# Minibinder designs against a bacterial phosphofructokinase

The target is a phosphofructokinase, a sugar-phosphorylating enzyme, from Pseudomonadota. The site consists of β-strands and adjoining loops that offer both exposed backbone and hydrophobic side chains.

Target sequence: MTQRIVTVTLNPAIDMTVGLDRLERGHVNLGRSVTHQAGGKGVNVAGCLADWQVPVVATGLLGEANTELFEALFARKGVADGFCRVPGTNRTNIKISDQSDGQTTDINLPGITAAPADLDAVCERVDAVADVAGIALCGSLAGGLPADTYVRLLARLNRRGARTLLDTSGAPLTHALAAPREALPTAIKPNRHELELWAGRPLPALQDVVDAARGIHARGVAQVIVSLGEQGALFVTGEGIWQASLPPVRAASTVGAGDAMVAGVLAGWHAGASTEETVRLSVAFAACKLQRIGPHLPPPQQVRERAAAVHMQRVA

Starting binder, 64 residues: DDEDETVEIRISPADPDELDDEDLEDGEVYQIDINIRSRNGVEHITAIAVEDDDGLRARAVRRR

The two are predicted to dock like this:
């Protein structure tokens, strides 16, 4: 019996990476290389899961004017396309890679606009998927969607009994974490800044981060995963609190490392893995993703080798 | 992915009054001009963006 993972992307993007020798403001800069990748957090998660050979259905809202890169990605990776098509053009996120200092400058263009009826259609598509082990709701909201959109989705989707993971930021995250228990996700993956927004204060020390994540857990979020950049991630669960990391590596791109970590959590859920195994896999996915552009993991053997090398430390 | 595609990017200061957001007090405002040339033709993107610690966020975009 093969269970599936469902991803929900409400504001997909095309990631346009432009390589430059040096970005000089005030001047015309000629890109030395240009690549286009289908993107958006849930799309990246689905791509990584497919590389890990997990059956995945990608759902959400997809602008009908420029679907080709998404359709090609889904066909190449065997991702089932459950997107609702809507009028409009999916946004382009331009990633300027400055070779002189290794910095990336993001230019985030606007994309599709959605209406409440579009959310009903998304829910119907998700409800039609049988044998779901987990549902990931990822990313920003399309224009026109209210800040409590994820609260409404989670209230409906949690009734299925499948585990849910929310990875968002800003006002949508604030609303989601203030929701009644029945509309809370099973898991979230904030970074430090997102956690500070929820806590309403700076979290300079690791213990401050631990305390804030425990607060979210106590409200009913069973797994709180805090991404810590080079220091790895903090996992707050009912079974314990761990910090997990791998030695630093030079990154090809930092884009999508958090999405890969989400994919690792969902891969662990799909496999029925222990919490420790899920933590190792999540950190390994993120580390492997840092070395690639686009929603791609290396072959599973390489990921397993990285997972075995993860350093885990019980914090509490 | 398209080897024939070329991109030119210019980021220059812009007047905050070009944005229709009366509460915009933080960050610097920039005009971003992007010219994309491919086999399918030329696309011009002009955006007005706000820069903060997380990068440039476009608020007004025109495509041609």
């Amino acid at each position: 019996m093969t269970q599936r993972i469902v991803t929900v992307t409400l504001n997909p993007a095309i990631d346009m990476t432009v390589g430059l020798d040096r970005l000089e403001r005030g001047h015309v800069n000629l890109g030395r290389s240009v690549t286009h990748q289908a993107g958006g957090k849930g799309v990246n998660v689905a791509g990584c899961l497919a590389d890990w050979q997990v059956p995945v259905v990608a759902t959400g809202l997809l602008g009908e004017a420029n679907t080709e890169l998404f359709e090609a990605l889904f066909a190449r990776k065997g991702v089932a396309d459950g997107f609702c098509r809507v009028p409009g053009t999916n946004r382009t996120n331009i990633k300027i890679s400055d070779q002189s200092d290794g910095q990336t400058t993001d230019i985030n263009l606007p994309g599709i606009t959605a209406a409440p009826a579009d959310l009903d259609a998304v829910c119907e598509r998700v409800d039609a998927v049988a044998d779901v082990a987990g549902i990931a709701l990822c990313g920003s909201l399309a224009g026109g969607l209210p800040a409590d959109t994820y609260v409404r989705l989670l209230a409906r989707l949690n009734r299925r009994g499948a585990r849910t993971l929310l990875d968002t930021s800003g006002a949508p995250l604030t609303h989601a974490l203030a929701a009644p228990r029945e509309a809370l996700p099973t898991a979230i993956k904030p970074n430090r800044h997102e956690l500070e927004l929820w806590a309403g204060r700076p979290l300079p020390a690791l213990q401050d981060v631990v305390d804030a994540a425990r607060g979210i857990h106590a409200r009913g979020v069973a797994q709180v995963i805090v991404s810590l950049g080079e220091q790895g991630a903090l996992f707050v669960t009912g079974e314990g609190i761990w910090q997990a990391s791998l030695p630093p590596v030079r990154a090809a791109s930092t884009v999508g490392a958090g999405d890969a970590m989400v994919a690792g959590v969902l891969a662990g859920w799909h496999a029925g893995a222990s919490t420790e195994e899920t933590v190792r896999l999540s950190v390994a996915f993120a580390a492997c993703k840092l070395q690639r552009i686009g929603p791609h993991l290396p072959p599973p053997q390489q990921v397993r080798e990285r997972a075995a090398a993860v350093h885990m430390q019980r914090v509490a | 992915d398209d080897e024939d595609e070329t991109v030119e990017i210019r980021i220059s200061p812009a007047d905050p009054d070009e944005l229709d957001d009366e509460d915009l007090e933080d960050g610097e405002v920039y005009q971003i001009d992007i010219n994309i040339r491919s086999r399918n033709g030329v696309e011009h993107i002009t955006a007005i963006a706000v820069e903060d610690d997380d990068g440039l966020r476009a608020r007004a975009v025109r495509r041609r």

Initially, the binder's first strand pairs with the target backbone at G26, N29 and G31, and its fourth strand pairs at target D106 and N108. All structures and outcomes here are computed, not measured. Each design is made from the running best and compared with it, and mutations always refer to the binder.

## 1. E8→N/R10→H/L56→H

Binder E8 rests on target V28, while binder R10 contacts target H27 and V28 and hydrogen-bonds to the G26 backbone. Binder L56 pairs with target D106 and N108 and lies against I107. The modelled interface deteriorates sharply, and the start remains the running best. No reliable pose emerges. Disturbing both pairing strands at once may be responsible, but the mutations cannot be separated.

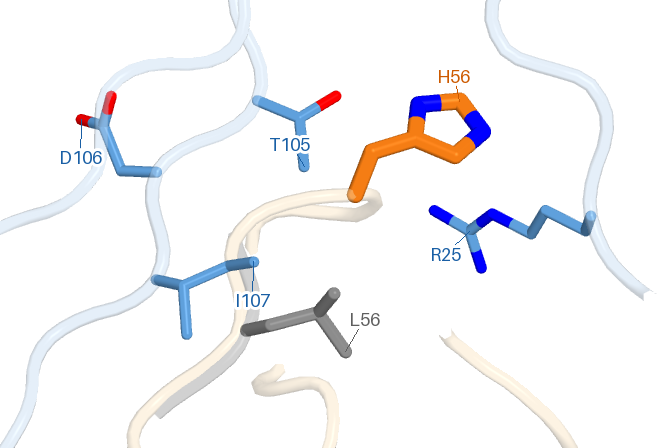
L56→H laid onto the earlier pose near target R25, T105, D106 and I107, with the old side chain gray, the new one orange and target residues blue. Only one of the repeated predictions is pictured each time, with dashes for its possible hydrogen bonds; the text counts only contacts that most of the models share.

## 2. R10→H/E51→I/R63→L

Binder R10 hydrogen-bonds to target G26, binder E51 forms a salt bridge with target R25, and binder R63 grazes target T92 and L109. Predicted affinity is lower, so the mutations are dropped.

H10 still contacts target H27 and V28 but loses the hydrogen bond, I51 touches target R25 without offering a countercharge, and L63 has no steady partner. Binder L56 also loses its backbone pairing. These lost polar interactions plausibly account for the decline.

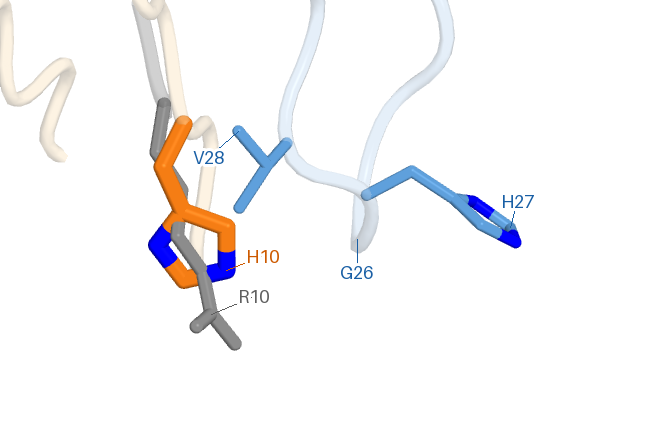
R10→H beside target G26, H27 and V28.

## 3. E5→H/A47→Q/E51→L

Binder E5 lies against target H36 and hydrogen-bonds to it, binder A47 has no consistent contact, and binder E51 pairs with target R25. The design comes out far behind in the prediction and is set aside. Its placement is too uncertain to assign contacts. Leucine cannot form the salt bridge, which may contribute, though either other mutation could matter as much.

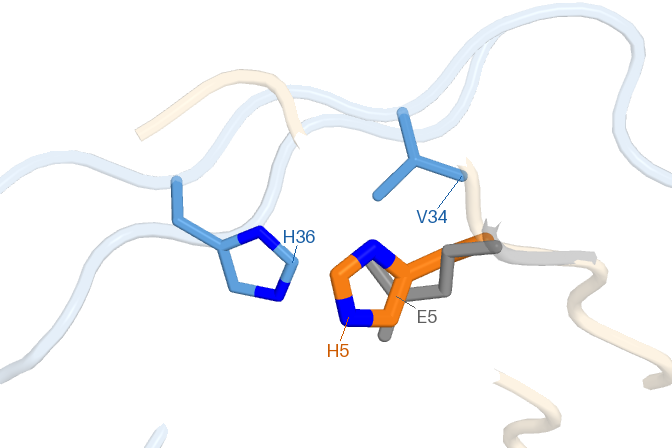
E5→H beside target V34 and H36.

## 4. A58→V

Binder A58, in the fourth strand, makes backbone hydrogen bonds with target N108 and touches L109. Valine is predicted to stabilize the complex, and this design becomes the running best.

The pose shifts, leaving V58 only brushing target T105, D106 and I107. Binder I34, A47 and V61 now reach target I107, while binder I32 leaves it and binder L56 loses its pairing with target D106. Valine's preference for β-strands and the regrouping around target I107 may help, but V58's own contacts do not explain the gain.

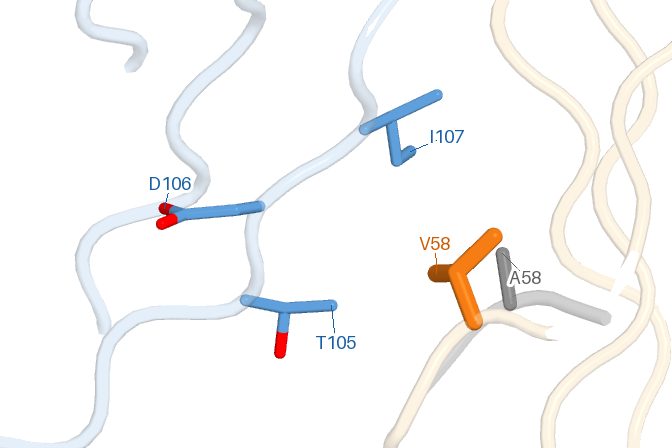
A58→V near target T105, D106 and I107, with the old binder laid onto the new pose.

## 5. E8→W/Y30→H/V61→K

Binder E8 contacts target V28, binder Y30 skims target R25, and binder V61 sits on target I107. Together the mutations are predicted to be strongly deleterious, and none is kept.

W8 reaches target L30 as well as V28, and H30 stays marginal. K61 has no lasting contact, and binder A47 also leaves target I107. Thinner hydrophobic cover there is one possible cause, for which the tryptophan's extra reach apparently does not compensate.

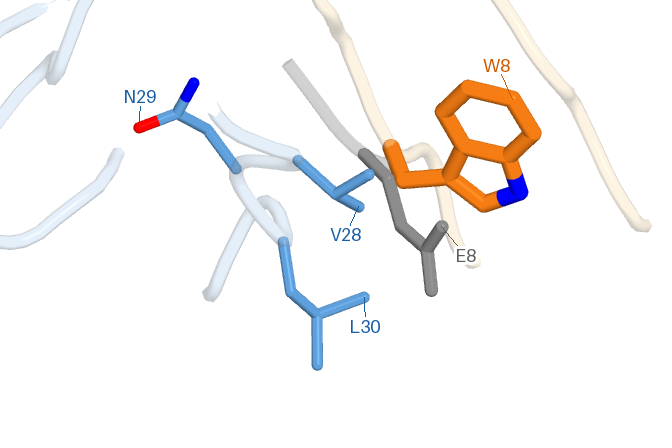
E8→W beside target V28, N29 and L30.

## 6. V61→E

Binder V61 is part of the hydrophobic group around target I107. With glutamate, the modelled interface deteriorates, so design 4 stays the running best.

The binder shifts and E61 settles against target P110. Binder I34 and A47 leave target I107 as binder I32 returns to it, and binder I9 loses target V18. The cost probably reflects this rearrangement in the present sequence more than a general intolerance of charge.

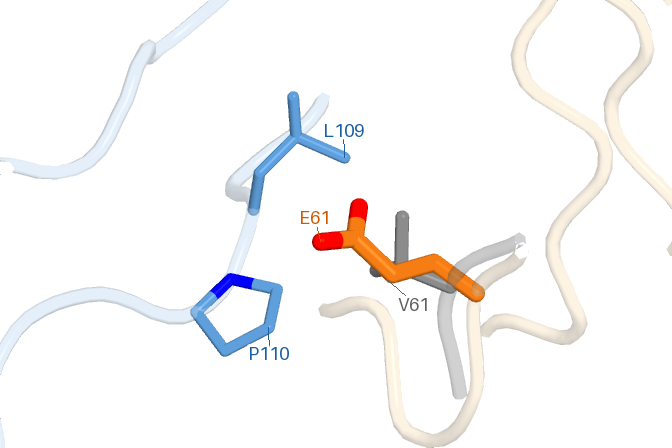
V61→E near target L109 and P110, with the old binder laid onto the new pose.

## 7. I11→T

Binder I11, in the first strand, lies against target L23 and R25 and pairs with the G26 backbone. Threonine is predicted to be neutral and is not adopted. It gives up target L23 but retains the R25 contact and the backbone pairing. Being β-branched like isoleucine, it may preserve enough of the local shape.

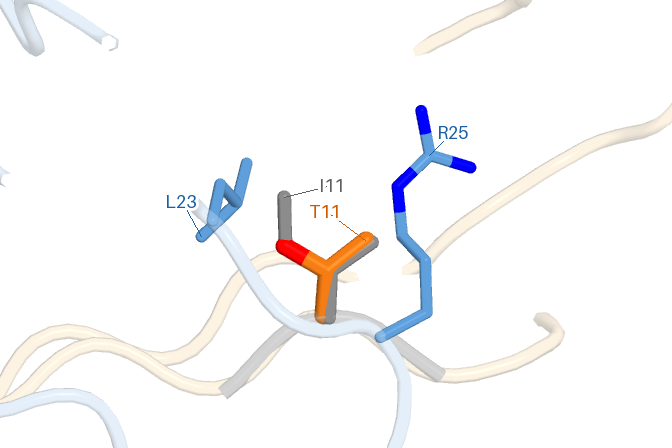
I11→T beside target L23 and R25.

## 8. I45→T

Binder I45, in the third strand, rests on target L109. The design comes out behind in the prediction and is discarded.

T45 makes no steady contact. Binder I32 and V58 replace A47 and V61 on target I107, and binder I9 loses target V18. The penalty may come from this wider repacking as much as from the missing L109 contact.

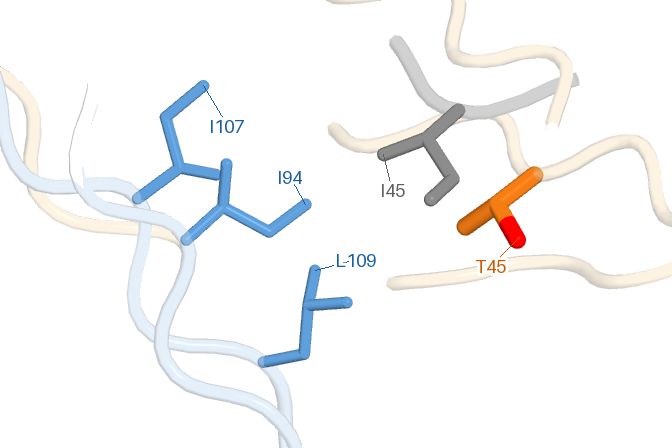
I45→T near target I94, I107 and L109.

## 9. I11→S

The mutation again replaces the isoleucine that contacts target L23 and R25. Predicted affinity is much lower, and the running best is unchanged.

S11 keeps the backbone pairing with target G26 and adds a hydrogen bond to it, but packs against neither L23 nor R25. Since threonine is tolerated, the position seems to need a branched side chain that supplies some packing and favors a strand.

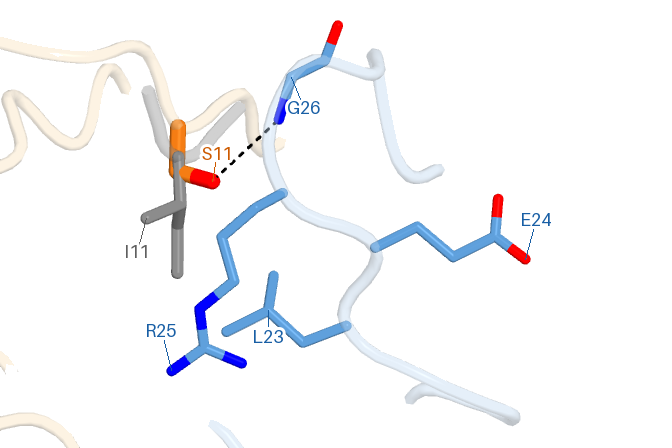
I11→S beside target L23, E24, R25 and G26.

## 10. D1→S

Binder D1, at the N-terminus, has only glancing contact with target V34, T35 and H36. The modelled interface is essentially unchanged, and D1 stays. Serine has no consistent partner, which suggests that this end of the chain contributes little.

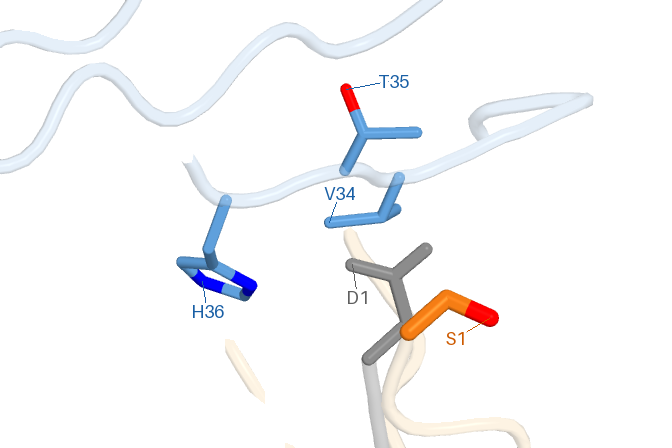
D1→S near target V34, T35 and H36.

## 11. Y30→F/I45→E/R57→Q

Binder Y30 grazes target R25, binder I45 contacts target L109, and binder R57 has no steady partner. The design comes out level in the prediction and is not carried forward.

In a shifted pose, F30 remains peripheral and E45 only skims target L109, while Q57 lies against target N108 and hydrogen-bonds to it. Gains and losses may cancel. The result also shows that close packing by position 45 is not always required.

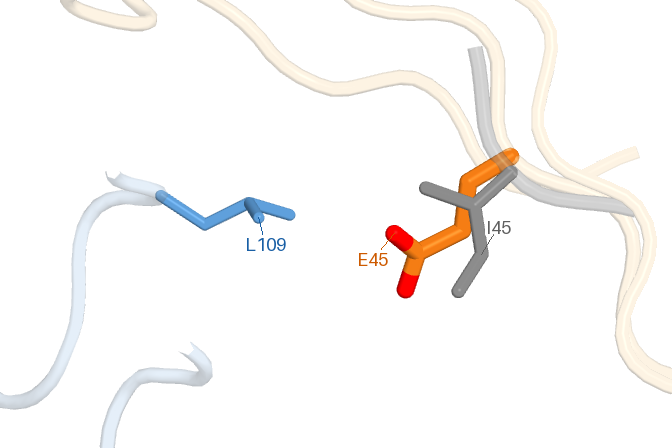
I45→E near target L109, with the old binder laid onto the new pose.

## 12. I34→E/A47→Q/D54→P

Binder I34 contacts target I94 and I107, binder A47 also meets target I107, and binder D54 brushes target Q103. The mutations are predicted to destabilize the complex severely and are dropped.

No dependable pose is obtained. A charge against these isoleucines would be costly, and proline may distort the binder's loop. A47→Q also appears in design 3, which likewise lacks a pose, but it is never tested alone.

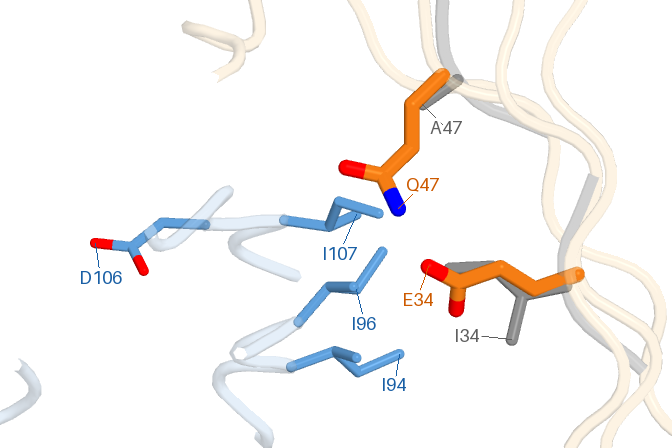
I34→E and A47→Q laid onto the earlier pose near target I94, I96, D106 and I107.

## 13. R10→K/L56→F/V61→E

In the running best, binder R10 hydrogen-bonds to target G26, binder L56 only grazes target R25 and T105, and binder V61 contacts target I107. The modelled interface improves, and all three mutations are carried forward.

The pose shifts again. F56 lies against target R25, T105 and I107 and restores backbone pairing with D106 and N108. K10 runs along target G26, H27 and V28, and E61 meets target P110. Because V61→E alone is unfavorable, the gain presumably depends on K10, F56 or both. The aromatic ring may give the fourth strand a broader surface to rest on.

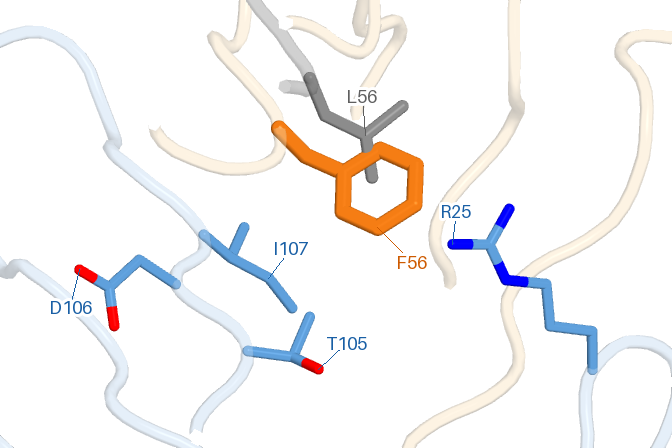
L56→F near target R25, T105, D106 and I107, with the old binder laid onto the new pose.

## 14. E8→M/F56→L/V58→T

Binder E8 touches target V28, and binder F56 covers target R25, T105 and I107. Binder V58 now pairs with target N108 and packs along N108, L109 and P110. Predicted affinity is far lower, so design 13 remains the running best.

M8 adds target L30, but L56 retains only its backbone pairing with target D106. T58 hydrogen-bonds to the target N108 backbone while losing L109 and P110. Reduced hydrophobic packing along the fourth strand is a likely cause, although no single mutation is isolated.

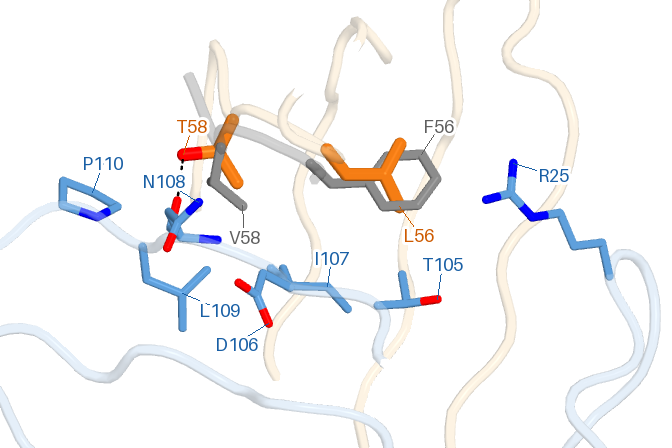
F56→L and V58→T beside target R25 and the stretch from T105 to P110.

## 15. E8→Q/D54→E/R57→Q

Binder E8 contacts target V28, binder D54 has a backbone-mediated hydrogen bond with target N108, and binder R57 only brushes that asparagine. The combination is predicted to be beneficial and becomes the running best.

Q8 keeps the target V28 contact, and E54 lightly touches target D106 and N108. Q57 lies against target N108 and hydrogen-bonds to it, a natural match between amides. This may help, but Q57 also occurs in the neutral design 11, so the credit remains shared.

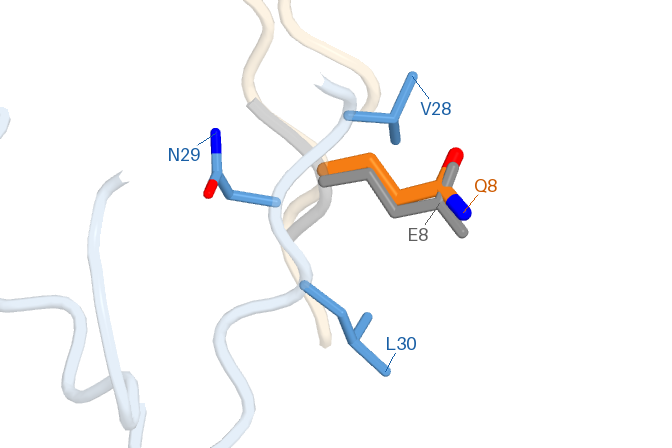
E8→Q beside target V28, N29 and L30.

## The final design and what the target wants

Design 15 is the best overall. It carries E8→Q/R10→K/D54→E/L56→F/R57→Q/A58→V/V61→E and comes out far ahead of the start in the prediction, with a confidently modelled interface.

Final binder: DDEDETVQIKISPADPDELDDEDLEDGEVYQIDINIRSRNGVEHITAIAVEDDEGFQVRAERRR

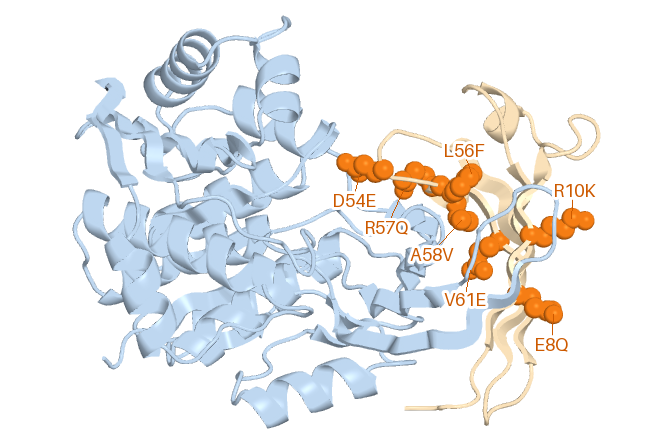
The final complex, with the target pale blue, the binder pale orange and side chains that differ from the start as orange spheres.

The predictions favor backbone pairing along two stretches of the target. Binder V7, I9 and I11 pair with target G31, N29 and G26, while binder F56 and V58 pair with target D106 and N108. Position 11 prefers a branched side chain, and valine is favored over alanine at 58. An aromatic at 56, lying over target T105 and I107, appears useful, though it is introduced only alongside other mutations.

Between these stretches, the favored design covers target I96, I107, I94 and M16 with binder I9, I32, I34 and I36, respectively. Its polar partners are binder E5 for target H36, binder E51 for target R25 and binder Q57 for target N108. Binder K10 lies along the target's G26–V28 loop, and glutamate at 61 suits only some sequence backgrounds.

The predictions most clearly disfavor serine at binder position 11 and threonine at 45. With less certainty, because these come in combinations, they argue against a charge at 34, glutamine at 47, losing the acid at 51, large hydrophobic residues at 8, and smaller or more polar replacements for F56 and V58.